# Side-chain swaps in a minibinder against an alpha/beta hydrolase

The target, an alpha/beta hydrolase or one domain of it: MTPIKRILKRAALAALIAGAASLPSFAEDAAKFDTGMIPAPHILFPKEAASGAVVLLSDAGGWTEREDAVARKLSSEKALVIGIDLKAYLAALGRDDGDCVYTVSDIESLSQQVQRAAGSGAYRPPIVAGVGAGGAMALAIAAQSPAATIGRTLAVDPEEGIALTKQLCTPAEKTRKGDRMVYGLTDGALPDPVTVVSSPSASAAGRERVAALAAKHPDVEVQESDEDVYAALSSTLAGYIQQEDEGDNPFGLP

The starting binder, 94 residues long: SDMDRIKELLAEIEKFKNAGDYGEKAKEKFEELLEVILELEGKSENETISDIVAVIKTLMEKYKESAGDPEKTRYWFKALFGQSKLLKDFVEHL

The target site combined a largely polar helix, bearing S105, E108, S109, Q112 and R116, with several loops. These included G98 to Y102, P146 to T149, and C169 to P171, with K174 on a nearby strand.

All structures and outcomes here were computed, and none was measured in an experiment. Each variant was built on the best design so far and compared with it, and its swaps were carried forward only where stated.

## V55→I/R74→Q/A79→M

Together, these swaps were predicted to be beneficial, and they were kept. The starting binder could not be placed reliably on the target. Now I55, on binder helix 3, lay against target P146 and T149. On helix 4, Q74 hydrogen-bonded to target D99, and M79 met target Y102, P146 and C169. Added nonpolar surface may have helped, but no single swap could be credited.

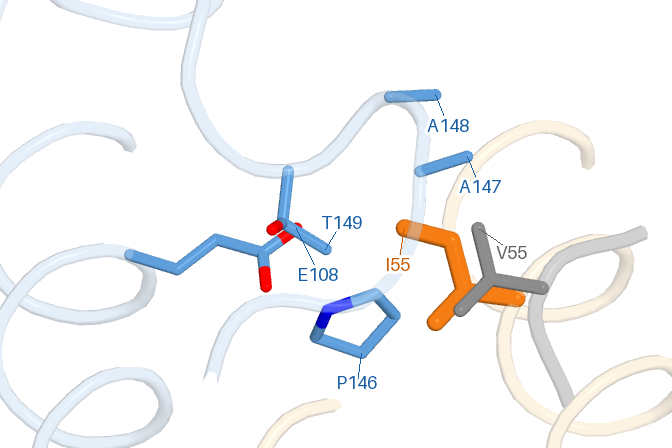
V55→I, with the old side chain gray, the new one orange, and target E108 and P146 to T149 blue. Dashes in these pictures mark polar contacts in a single prediction; the text follows the consensus of the predictions, so the two can differ.

## K78→Y

Predicted affinity was much higher, and the swap was carried forward. Lysine on helix 4 had rested against target C100 and C169. Tyrosine retained both, reached G98 and D99, and hydrogen-bonded to the D99 backbone. Binder Y22 also gained a bond to D99. A broad ring with a polar tip probably suited this loop better than a flexible chain.

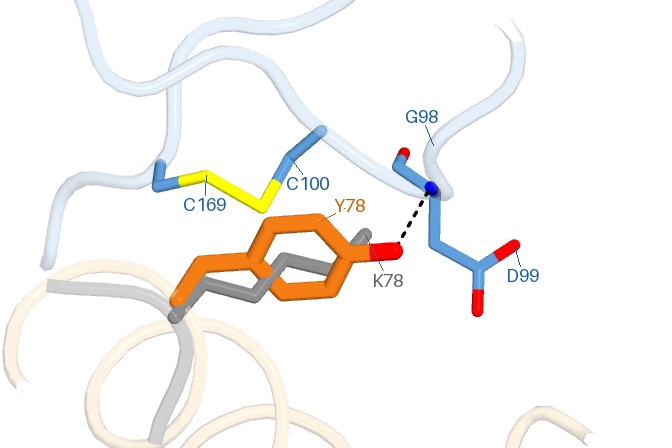
K78→Y beside target G98, D99, C100 and C169.

## G82→S

The modelled interaction became much weaker. Glycine on helix 4 had only grazed target Y102 and S105. Serine pressed against Y102 and bonded through its backbone to S105, while binder Q83 lost its packing against Y102. In this design, even a small side chain may have disturbed a useful neighbour.

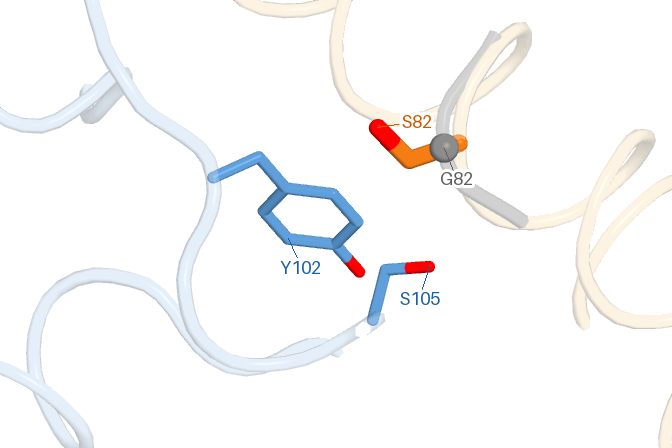
G82→S beside target Y102 and S105.

## I52→Y

This variant was superior by the score and became the best design so far. Isoleucine on helix 3 had scarcely reached target Q112, whereas the longer tyrosine hydrogen-bonded to it, as did the backbone of binder L86. These bonds apparently outweighed losses elsewhere, including the bond from binder Q74 to target D99.

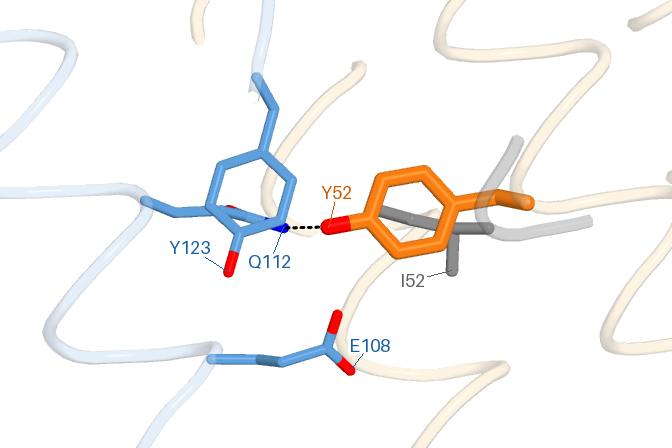
I52→Y with target E108, Q112 and Y123.

## Y78→I/L86→T/H93→W

The combination was predicted to be strongly deleterious. I78 lost tyrosine's hold on target D99. T86 bonded to target S105 but gave up S109 and Q112, and the salt bridge from binder E71 to target K174 disappeared. New contacts from W93 to target Q113 and R116 evidently did not compensate, although the individual effects could not be separated.

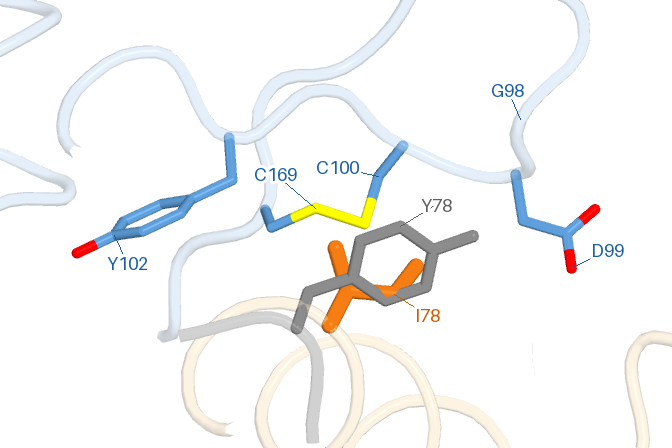
Y78→I with target D99, C100 and C169.

## E14→Q

Predicted affinity was essentially unchanged. Neither residue at this helix 1 position made lasting contact with the target, which probably explained why removing the charge mattered so little.

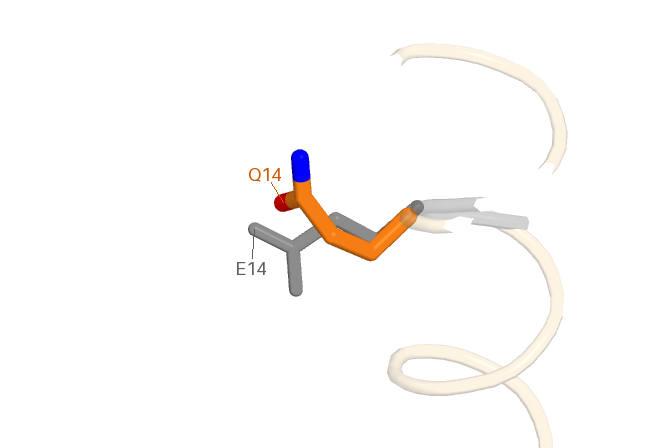
E14→Q, with no target residue near enough to draw.

## G82→S

Repeated in the design containing Y52, this swap was predicted to be neutral. Serine only brushed target S105, and the binder shifted: its Y75 gained a bond to the target Q144 backbone, while its Y22 lost the bond to target D99. The shift may have accommodated serine, suggesting that the earlier penalty depended on context.

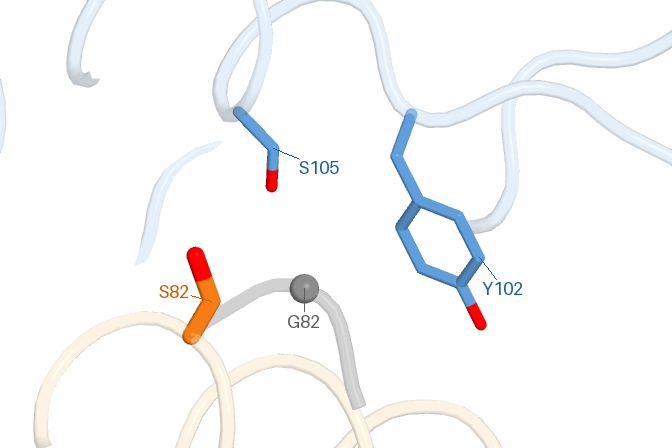
G82→S near target Y102 and S105.

## D51→Y

The modelled interaction stayed about as strong. Aspartate on helix 3 had no stable partner, whereas tyrosine lay against target Y123, P125 and L253 and bonded to the A148 backbone. However, the binder moved, losing contacts from its Y22 and Q74 to target D99 and from its W76 to target P171. Gains and losses seemed to cancel.

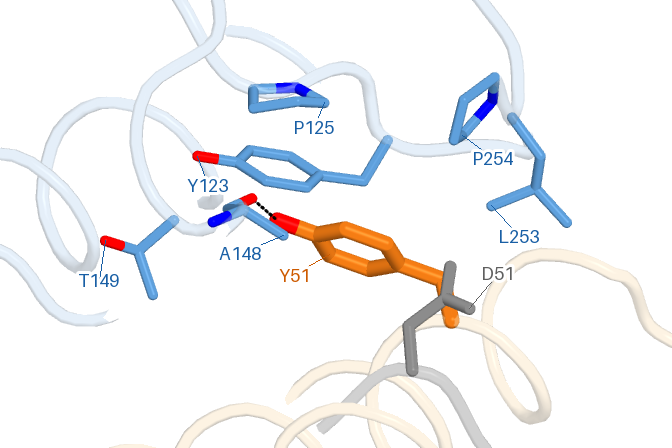
D51→Y with target Y123, P125, A148 and L253.

## T48→F

This variant was inferior by the score. Threonine on helix 3 had skimmed target A122 and Y123, and phenylalanine made equally faint contact with Y123 and L253. Binder I55 lost target T149, and binder L86 lost its bond to target Q112. The ring may have unsettled the interface without finding a surface of its own.

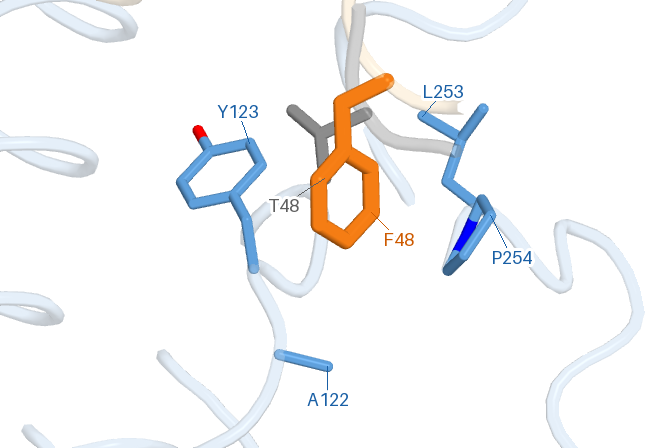
T48→F near target A122, Y123 and L253.

## G20→M/Q74→Y/D89→H

Predicted affinity fell sharply, and the binder could no longer be placed with confidence. Previously, its loop residue G20 had grazed target D99, Q74 had packed against that same aspartate, and D89 had lightly touched target Q112. Crowding around D99 was a possible cause, but no reliable contacts remained to show which swap mattered.

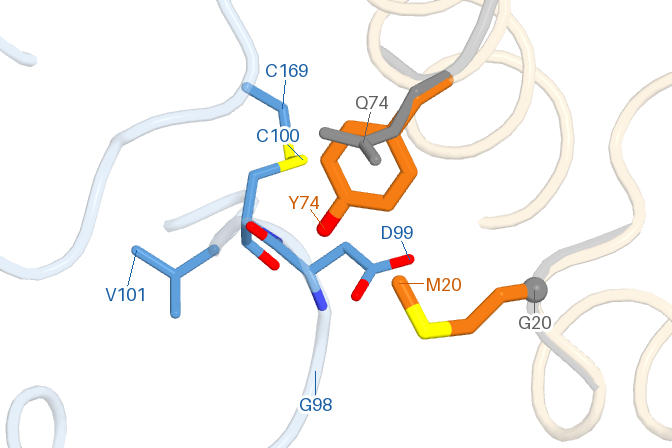
Q74→Y and G20→M, laid onto the earlier design's pose, near target G98 to V101 and C169.

## Q83→L

This single swap was predicted to be highly deleterious, leaving no dependable binding arrangement. Glutamine on helix 4 had packed against target Y102 and hydrogen-bonded to both Y102 and E108. Leucine is similar in size, but its side chain cannot form hydrogen bonds, so it probably left those polar groups unsatisfied.

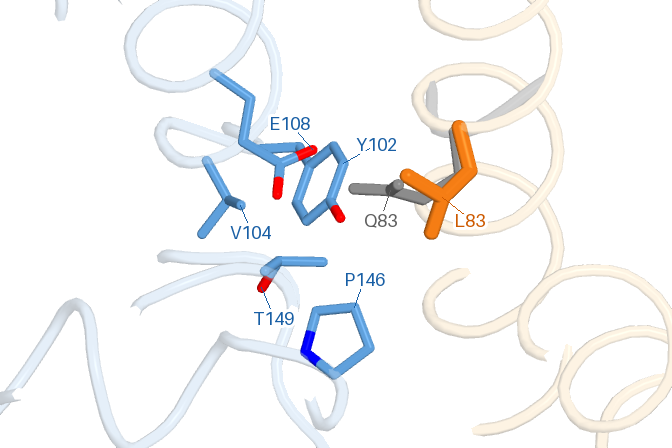
Q83→L with target Y102, V104 and E108.

## Q74→H

The modelled interaction weakened. Histidine preserved glutamine's packing against target D99 and added C100, but binder Y22 and Y78 both lost their hydrogen bonds to D99. The rigid ring may have interfered with the tyrosines' access to this loop.

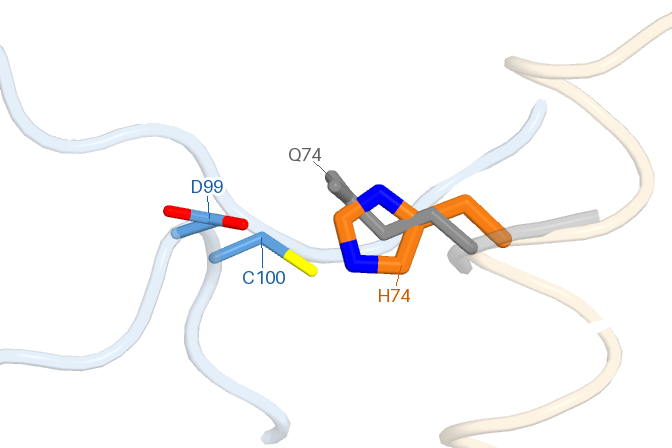
Q74→H beside target D99 and C100.

## L86→K

The variant was far inferior by the score, and its placement became uncertain. Leucine had rested against E108 and S109 on the target helix, with its backbone bonded to Q112. Although lysine can pair with glutamate, this position appeared to favor compact nonpolar packing over a charge that is costly to bury.

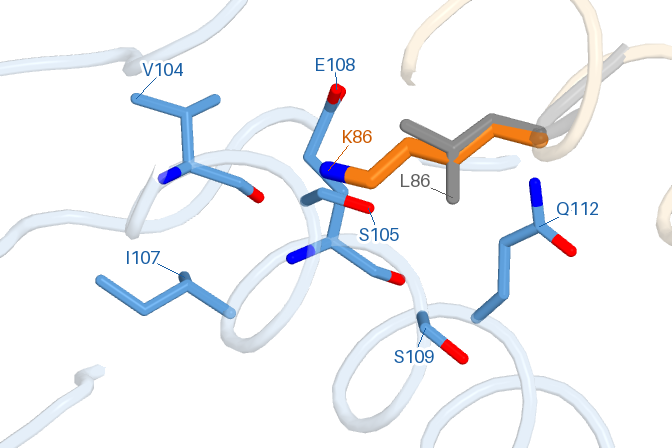
L86→K, laid onto the earlier design's pose, near target S105, E108, S109 and Q112.

## Y75→M/D89→F/F90→S

Predicted affinity was much lower with these helix 4 swaps. M75 retained tyrosine's target partners, C169, T170 and P171. Positions 89 and 90, previously marginal, gained packing against target Q113 and a bond to Q112, respectively. Those local contacts did not explain the decline. Losses elsewhere may have contributed, including binder E71 with target K174 and binder L59 with target P146.

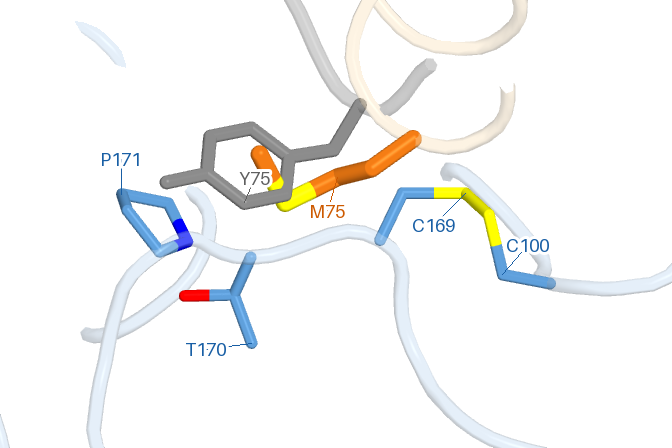
Y75→M with target C169, T170 and P171.

## E71→Y/Q83→L/L86→N

The modelled interaction was greatly weakened. Y71 replaced the salt bridge with hydrogen bonds to target K174 and the T170 backbone. L83 lost the bonds to target Y102 and E108, while N86 bonded to E108 and the S105 backbone. Since Q83→L had been highly unfavorable alone, it plausibly contributed here, and the new bonds did not rescue it.

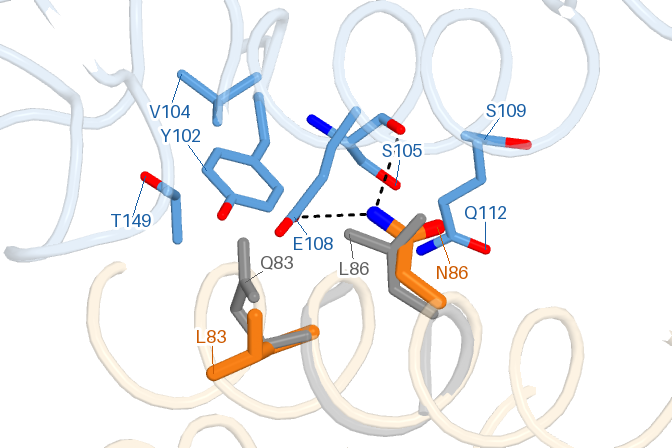
L86→N and Q83→L with target Y102, S105, E108 and S109.

## L59→F

This swap on helix 3 was predicted to be deleterious. Both side chains lay against target P146, but with phenylalanine, binder I55 exchanged target A148 and T149 for P146, and binder Q83 lost its bond to target E108. The extra bulk probably altered how the helices sat on the site.

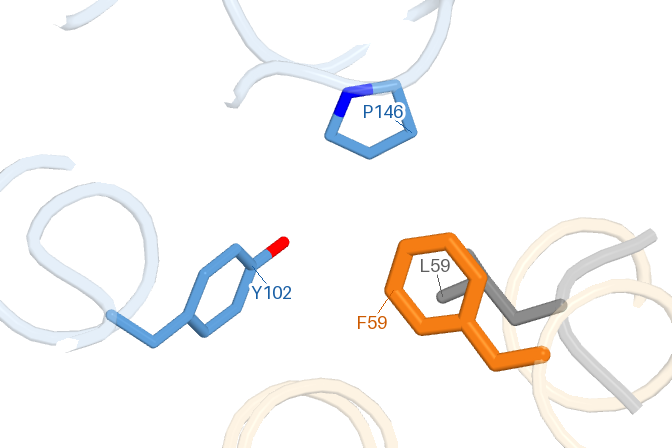
L59→F beside target Y102 and P146.

## F90→P

Predicted affinity dropped steeply. Neither residue made more than glancing contact around target Q112. Binder D89 gained a salt bridge to target R116, but binder E71 lost its bridge to target K174. Proline lacks the backbone hydrogen used in helical bonding, so it may have distorted the end of helix 4.

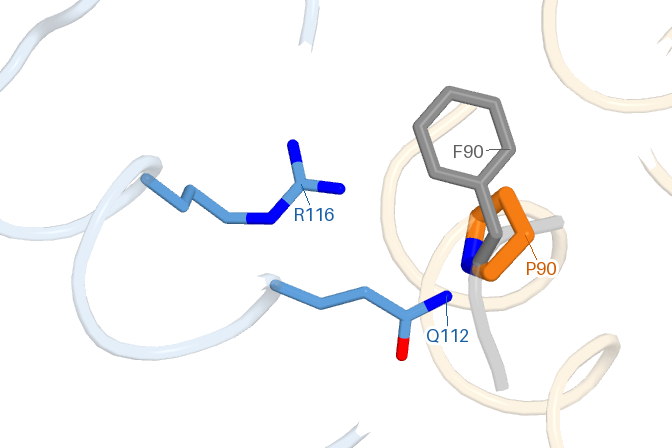
F90→P near target Q112 and R116.

## I52→Y/V55→I/R74→Q/K78→Y/A79→M

The best design overall carried these five swaps. It was far superior to the start by the score, and its interface was predicted with confidence.

Its sequence: SDMDRIKELLAEIEKFKNAGDYGEKAKEKFEELLEVILELEGKSENETISDYVAIIKTLMEKYKESAGDPEKTQYWFYMLFGQSKLLKDFVEHL

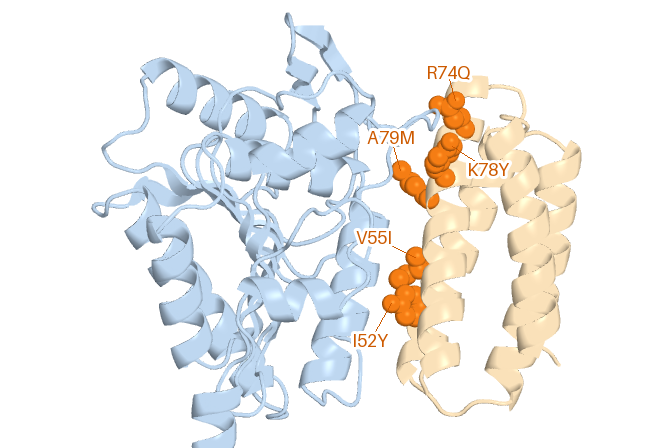
The final complex, with the target pale blue, the binder pale orange, and side chains that differ from the start as orange spheres.

The predictions favored an interface carried mainly by binder helix 4. Single swaps gave the clearest support for tyrosine at 78 against the target's D99 loop, hydrogen-bonding glutamine at 83 facing target Y102 and E108, and nonpolar leucine at 86 against the target helix. On helix 3, they favored tyrosine at 52 to reach target Q112.

Other preferences were less certain because they were never isolated: an acid at binder position 71 for target K174, and packing from binder I55, Y75 and M79 against the target's loops.

The predictions disfavored leucine at binder position 83, lysine at 86, proline at 90, and the rings tried at 48, 59 and 74. Glycine was the safer choice at 82. Added contacts were often not enough when established ones were lost, so the modelled results argued for judging each swap by its effect on the whole interface.